Client: The target is the transcriptional regulatory protein DegU from Streptomyces, with this sequence: MKPLTENHPLDFSCLTGREVEVLLLLASGEQNRRLARHLGIAERTIRAHTASIVRKLRLKSRFEAAIVAHLYADDIKDLETTQQRSAA

The starting nanobody is: QVQLVESGGGSVQAGGSLRLSCAASGSIDSISITGWYRQAPGKQRELVAAIRRNGRTYYADFVKGRFTISRDNAKNTVYLQMNSLKPEDTAVYYCKASVLVRGDGLVIYDYWGQGTQVTVSS

Structure prediction before any mutation:
Amino acid sequence: MKPLTENHPLDFSCLTGREVEVLLLLASGEQNRRLARHLGIAERTIRAHTASIVRKLRLKSRFEAAIVAHLYADDIKDLETTQQRSAA
Amino acid sequence: QVQLVESGGGSVQAGGSLRLSCAASGSIDSISITGWYRQAPGKQRELVAAIRRNGRTYYADFVKGRFTISRDNAKNTVYLQMNSLKPEDTAVYYCKASVLVRGDGLVIYDYWGQGTQVTVSS
């Protein structure tokens, strides 16, 4: 049984552009060290972004965030493009 | 609003097969993705398989080759065919439908079924 209060929508508008980038890369299943090298940032920064994504989307874990990225990648990529254009 | 009802669970011996069904009702035209998740006692709920409106499928690594997800649009029902079942497949299986809403951002609304028990004995 799923009470309505436990069925929170996943609202991606609260993610920063960097958090969206990290989220999409989580779908690869790569370790933080490889993700950090890919983005040119410290591994601890990847962990911080991942923790922020999990908290903001009210997910249970990094694993769940990776599943979200995997299932909705195309839709999330469209969001990344829109956020970049809104800065213009 | 979407309502989901799972069926087809039960007890089988290792090596056996089961077919789970997830019948959707309500605002079903808005469903973008339907998936199966499972949760064993003491473990986190985990993705098993999912199917998008366009027919694209996703499978967790641990179930590829043994399970097949499919959809019957006429019956608004998504199936999970489970073959070569193992005791470690024992879990409550949940159906989830996701509705993607676009606007200034992206919001995903998830609807869950009540779950159906699958028990695989050795």
């Amino acid at each position: 049984m799923k009470p309505l209060t436990e069925n929170h929508p996943l609202d991606f508008s609260c993610l920063t552009g960097r958090e969206v980038e990290v989220l999409l890369l989580l779908a690869s299943g790569e370790q933080n060290r490889r993700l950090a090298r890919h983005l040119g940032i410290a591994e601890r920064t990847i962990r911080a972004h991942t923790a922020s994504i999990v908290r903001k989307l009210r997910l249970k874990s990094r694993f769940e965030a990776a599943i979200v990225a995997h299932l909705y990648a195309d839709d999330i990529k469209d969001l990344e493009t829109t956020q970049q254009r809104s800065a213009a | 609003q979407v309502q989901l009802v799972e069926s087809g669970g039960g007890s089988v011996q290792a090596g056996g097969s089961l077919r789970l069904s997830c019948a959707a009702s309500g605002s079903i035209d808005s469903i973008s993705i339907t998936g199966w998740y499972r949760q064993a006692p003491g473990k986190q709920r985990e993705l098993v398989a999912a199917i998008r409106r366009n027919g694209r499928t996703y499978y967790a690594d641990f179930v590829k080759g043994r399970f097949t997800i499919s959809r019957d649009n006429a019956k608004n029902t998504v199936y999970l065919q489970m073959n070569s079942l193992k005791p470690e497949d024992t879990a409550v299986y949940y159906c989830k439908a996701s509705v993607l809403v676009r606007g200034d951002g992206l919001v995903i609304y998830d609807y869950w079924g009540q779950g159906t028990q699958v028990t695989v004995s050795s």

Consultant: All structures and binding effects here are model predictions, not experimental findings.

Client: Numbering each chain sequentially, what does Leu100Ala in the nanobody's CDR3 do?

Consultant: Predicted affinity rises. Leu100 lies against the target's Tyr72 and Asp75, whereas alanine only grazes Asp75. Elsewhere, the binder's Ser32 gains a hydrogen bond to Asp75, while its Arg52 moves its salt bridge from Asp75 to Asp74 and bonds to the target's His70 backbone. Framework Leu47 loses the target's Ile67. Removing a greasy side chain beside an acid may let polar partners settle better. This variant becomes the parent.

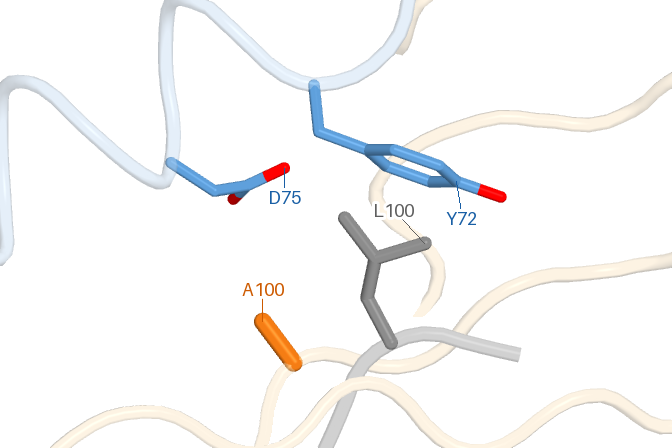
Leu100Ala beside Tyr72 and Asp75, with the old side chain gray, the new one orange and the target's residues blue. Each close-up shows one of several predicted models, with close polar atoms joined by dashes; a bond that most other predictions lack is treated as absent in the text.

Client: What about Ser32Thr, in CDR1?

Consultant: It is superior by the score and is carried forward. Threonine keeps serine's hydrogen bond to the target's Asp75 and also rests against that residue, although the binder's Leu106 loses touch with the target's Leu79. The added methyl group probably improves the fit while leaving the hydroxyl in place.

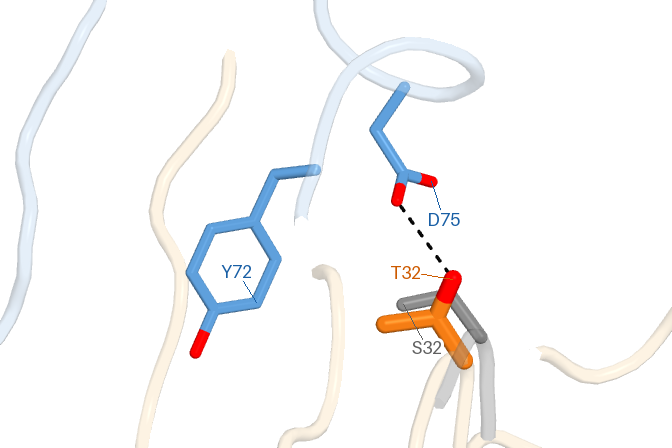
Ser32Thr with the target's Tyr72 and Asp75.

Client: And Thr32Tyr at the same position?

Consultant: Predicted affinity falls sharply. Threonine sits snugly against the target's Asp75 and hydrogen-bonds to it, but with tyrosine the model cannot place the binder with confidence. Tyrosine carries its hydroxyl at the far end of a large ring, so it may be too bulky here, though the uncertain structure cannot confirm that. Thr32 stays.

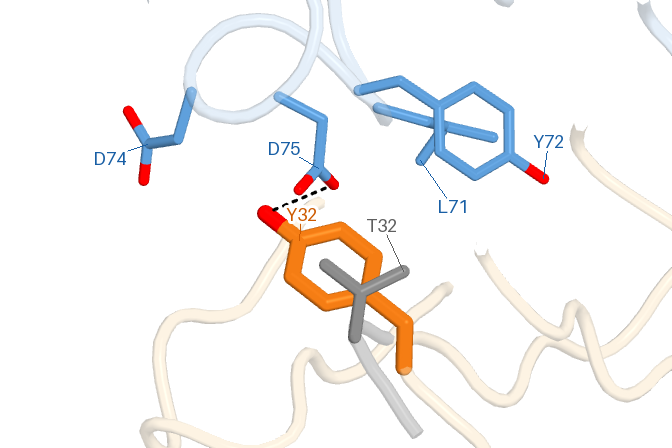
Thr32Tyr near the target's Leu71, Tyr72, Asp74 and Asp75.

Client: How does Lys96Arg, at the base of CDR3, fare?

Consultant: It is inferior to the parent by the score. Lysine makes only glancing contact with the target's Tyr72, and arginine brushes both Tyr72 and Leu4. The positive charge is preserved and these faint contacts do little to explain the loss. The parent keeps its lysine.

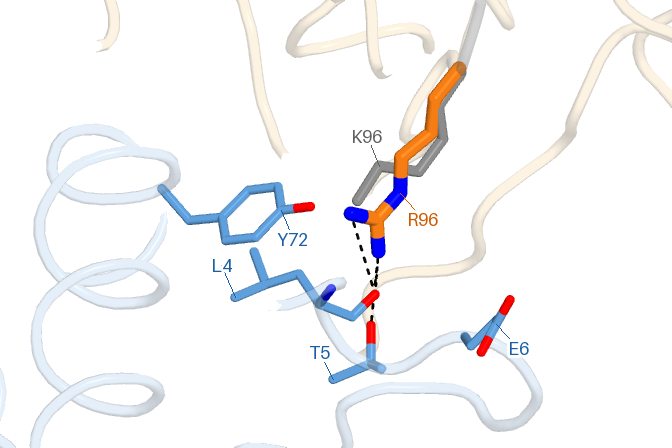
Lys96Arg with the target's Leu4, Thr5, Glu6 and Tyr72.

Client: What happens with Arg52Leu in CDR2?

Consultant: Predicted affinity falls a long way. Arg52 donates a hydrogen bond to the target's His70 backbone and forms a salt bridge with Asp74. Leucine can do neither, finds no lasting contact, and the binder shifts on the target. That suggests the arginine helps fix the binder's orientation, and it is retained.

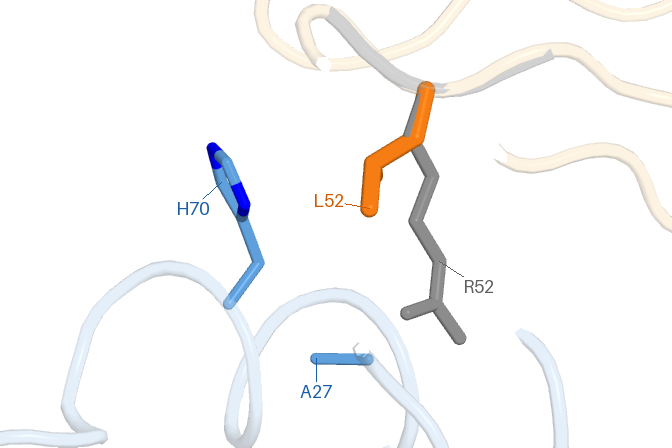
Arg52Leu with the target's Ala27 and His70, the old binder laid onto the new pose.

Client: What does Leu106Trp do in CDR3?

Consultant: This variant is far inferior by the score. Leu106 nestles among the target's Phe12, Asp75 and Ile76, with its backbone hydrogen-bonded to Phe12 and Ser13. Tryptophan keeps Phe12 but gives up Ser13, Asp75 and Ile76, reaching instead to Asp78, Leu79 and Thr82. The binder's Tyr37 and Val107 pick up the target's Pro3 and Pro9, respectively, without making up the loss. The ring seems too large for the space leucine fills.

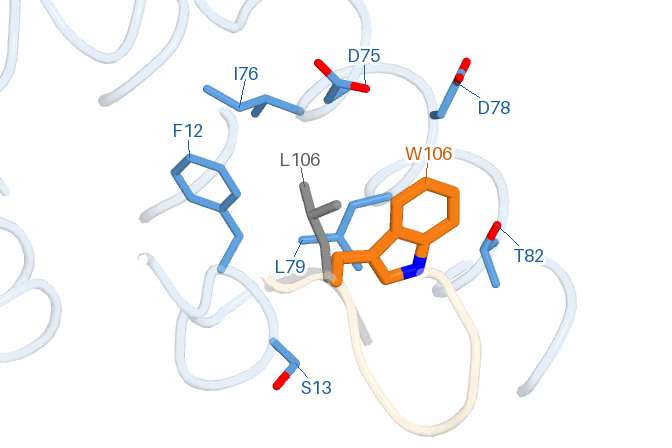
Leu106Trp among the target's Phe12, Ser13, Asp75, Ile76, Asp78, Leu79 and Thr82.

Client: And Leu106Pro?

Consultant: Predicted affinity again falls steeply. Proline retains the backbone bond to the target's Phe12 and touches Phe12, Asp75 and Leu79, while the binder's Val107 gains Pro9. Like tryptophan, however, it loses Ile76 and the bond to Ser13. Those shared losses suggest that leucine's particular shape matters, both for filling the site and for positioning the backbone. Leu106 remains.

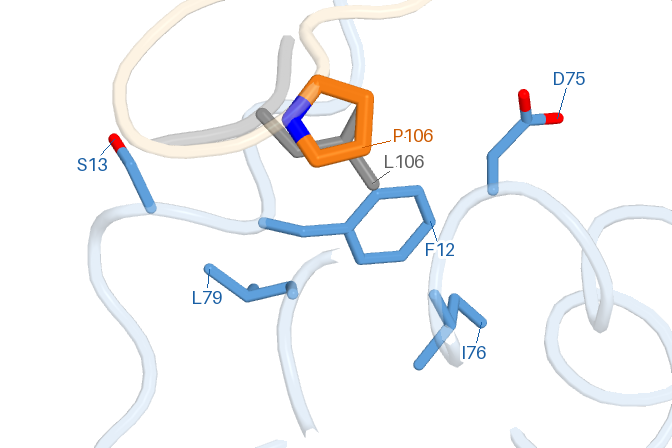
Leu106Pro with the target's Phe12, Ser13, Asp75, Ile76 and Leu79.

Client: How does Tyr58Phe in CDR2 compare?

Consultant: It is about level with the parent by the score. Tyrosine leans against the target's His70 and Leu71, and phenylalanine keeps only His70. The hydroxyl therefore appears dispensable, but with no gain the substitution is not adopted.

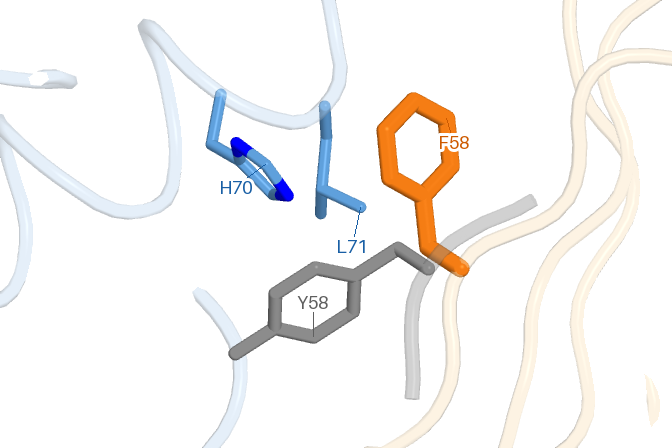
Tyr58Phe beside the target's His70 and Leu71.

Client: What about Lys96Gly?

Consultant: Predicted affinity falls. Lysine's light touch on the target's Tyr72 disappears, although the binder's Leu106 gains the target's Leu79 and its Val107 gains Pro9. Since arginine is also inferior here, charge alone seems insufficient. Lysine may suit the base of the loop in a way these contacts do not show, and it stays.

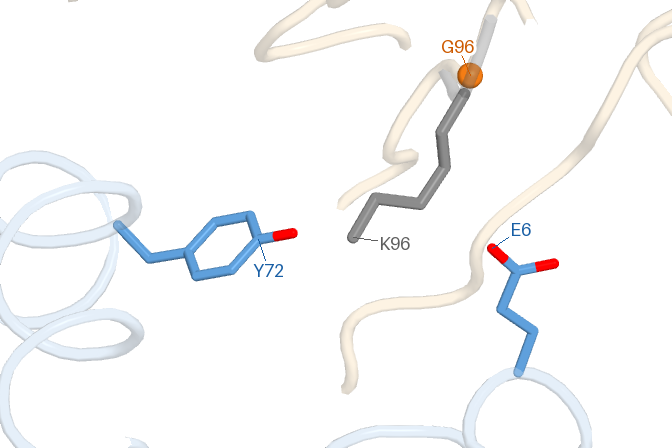
Lys96Gly near the target's Glu6 and Tyr72.

Client: What comes of Ile33Leu in CDR1?

Consultant: It is superior by the score and becomes the new parent. Both side chains lie against the target's Leu71 and Tyr72, so no new partner accounts for the gain. Leucine branches farther from the backbone than isoleucine, which may let it fit this hydrophobic face of the helix more comfortably.

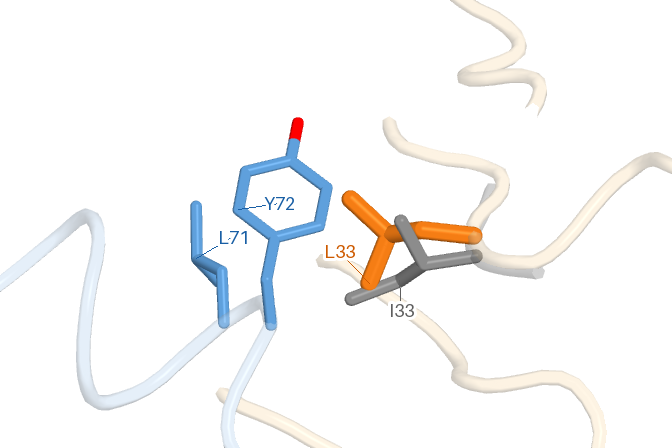
Ile33Leu against the target's Leu71 and Tyr72.

Client: And Tyr58Arg on that parent?

Consultant: Predicted affinity falls heavily. Tyrosine's contacts with the target's His70 and Leu71 vanish, arginine finds no stable partner, and the binder adopts a different pose. A charged group is probably a poor replacement for a ring covering this largely nonpolar patch. The substitution is dropped.

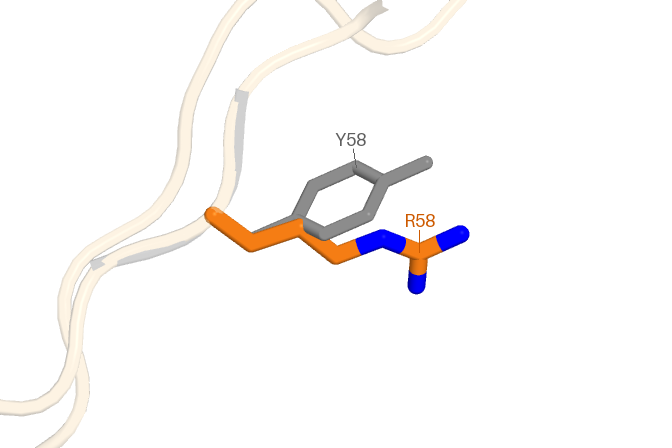
Tyr58Arg, with the old binder laid onto the new pose and no target residue close enough to be drawn.

Client: What does Tyr58Ile give?

Consultant: Predicted affinity is essentially unchanged. Isoleucine reaches the target's His70 and Leu71 just as tyrosine does. Together with the phenylalanine result, this suggests that the position needs hydrophobic bulk, which need not be aromatic. The parent keeps tyrosine.

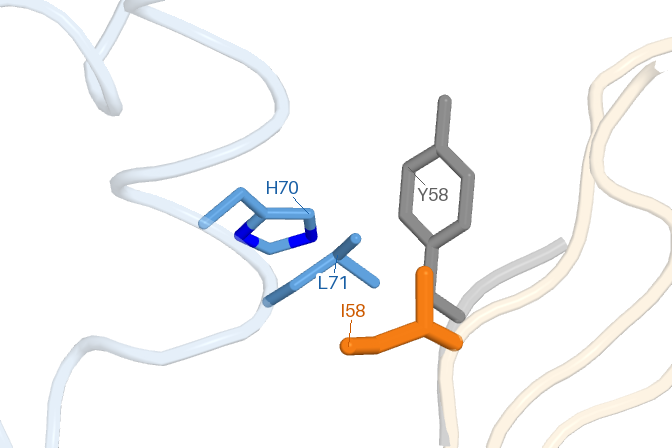
Tyr58Ile with the target's His70 and Leu71.

Client: How about Asn54Arg, also in CDR2?

Consultant: The variant is comparable to the parent by the score and is not taken forward. Asparagine hydrogen-bonds to the target's Asp74, while arginine rests against it without forming a salt bridge. Placing a positive charge near an acid does not guarantee a useful pair.

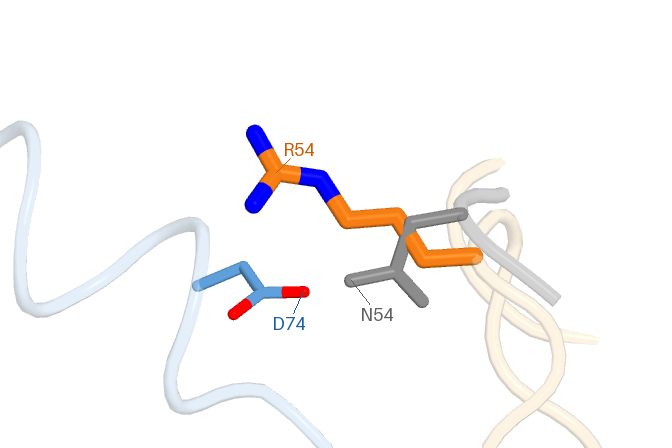
Asn54Arg next to the target's Asp74.

Client: What is the effect of Asp110Ser in CDR3?

Consultant: Predicted affinity holds about steady. Aspartate only skims the target's Asn7 and Tyr72, and serine has no persistent contact. The binder's Lys96 also loses a hydrogen bond to Tyr72 that it makes in the current parent. Neither that bond nor the aspartate seems to contribute much, and the parent stands.

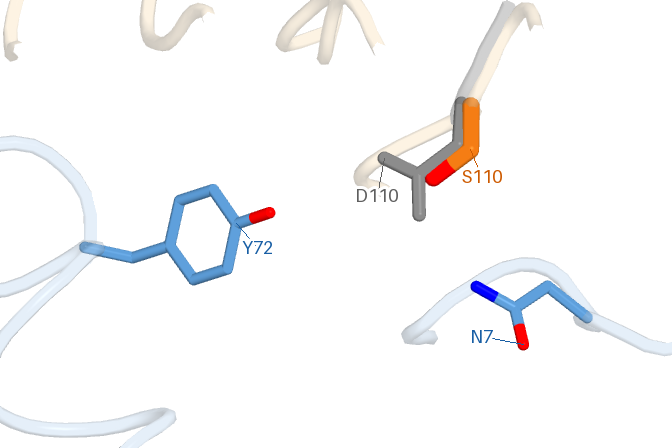
Asp110Ser near the target's Asn7 and Tyr72.

Client: And Tyr58Trp?

Consultant: It roughly ties with the parent by the score. Tryptophan keeps the target's His70 and Leu71 and extends to Ile67. The binder's Arg52 also meets Leu71, and its Trp112 hydrogen-bonds to the target's Asn7. The patch appears to have room for a larger ring, but the added contacts bring no predicted benefit, so Tyr58 stays.

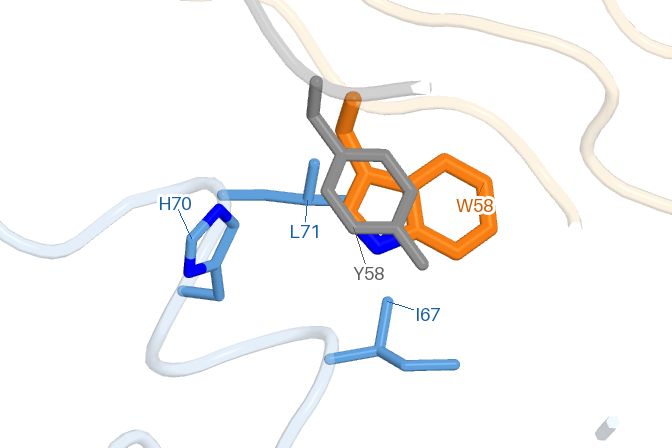
Tyr58Trp with the target's Ile67, His70 and Leu71.

Client: What happens with Asn54Ser?

Consultant: Predicted affinity hardly moves. The shorter serine gives up asparagine's hydrogen bond to the target's Asp74 and only just reaches that residue. As arginine also loses the bond at no clear cost, it is probably a minor interaction. Asn54 is kept.

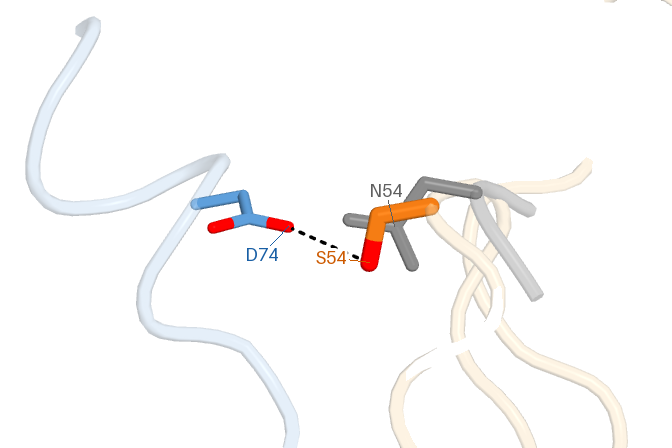
Asn54Ser beside the target's Asp74.

Client: How does Thr32Leu fare?

Consultant: It is inferior by the score. Threonine touches the target's Tyr72 and Asp75 and hydrogen-bonds to Asp75, whereas leucine keeps only Tyr72. The binder's Arg52 trades its backbone bond from His70 to Leu71 and pairs with Asp75, and its Arg102 loses a salt bridge with the target's Asp78. Taken with serine and tyrosine, this suggests that position 32 suits a small side chain bearing a hydroxyl. Threonine is retained.

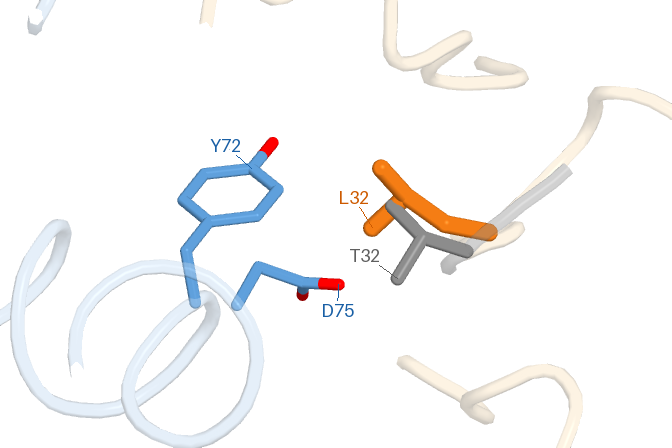
Thr32Leu with the target's Tyr72 and Asp75.

Client: Which design is best overall?

Consultant: The one carrying Ser32Thr + Ile33Leu + Leu100Ala. It is far superior to the starting nanobody by the score, and its interface is predicted with confidence. Its sequence is: QVQLVESGGGSVQAGGSLRLSCAASGSIDSITLTGWYRQAPGKQRELVAAIRRNGRTYYADFVKGRFTISRDNAKNTVYLQMNSLKPEDTAVYYCKASVAVRGDGLVIYDYWGQGTQVTVSS

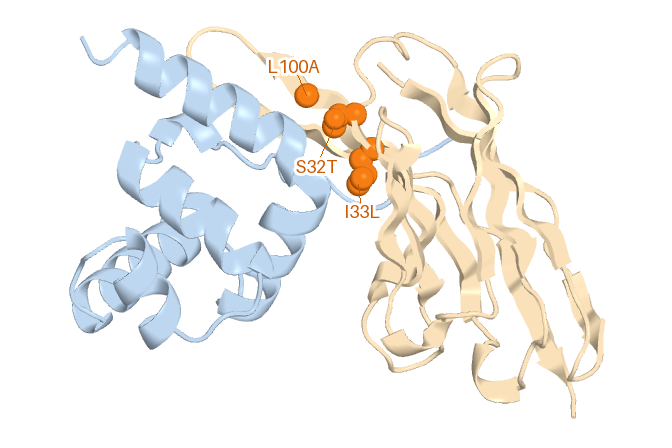
The final complex, with the target pale blue, the binder pale orange and the side chains that differ from the start as orange spheres.

Client: So what does this target want from a binder?

Consultant: The predictions favor close-fitting hydrophobic side chains around the target's Phe12, Leu71, Tyr72 and Ile76, with polar partners for the neighboring acids. On the binder, leucine is preferred at 33, against Leu71 and Tyr72, and at 106, against Phe12 and Ile76. Position 58 covers His70 and Leu71 and accepts varied hydrophobic shapes. The backbones of Leu106 and Ile108 bond to the target's Phe12 and Leu10, respectively.

For the polar contacts, the predictions favor threonine at binder position 32 for Asp75, and arginine at 52 for the His70 backbone and nearby acids. Alanine is preferred to leucine at 100, and lysine to arginine or glycine at 96. The binder's Arg102 pairs with Asp75 and Asp78, and its Ser98 bonds to Tyr72, though neither is varied. Positions 54 and 110 tolerate the substitutions tried.

The predicted liabilities are bulky side chains at 32, leucine at 52, arginine at 58, and tryptophan or proline at 106. Small refinements of fit do more for predicted affinity here than larger side chains that reach additional residues.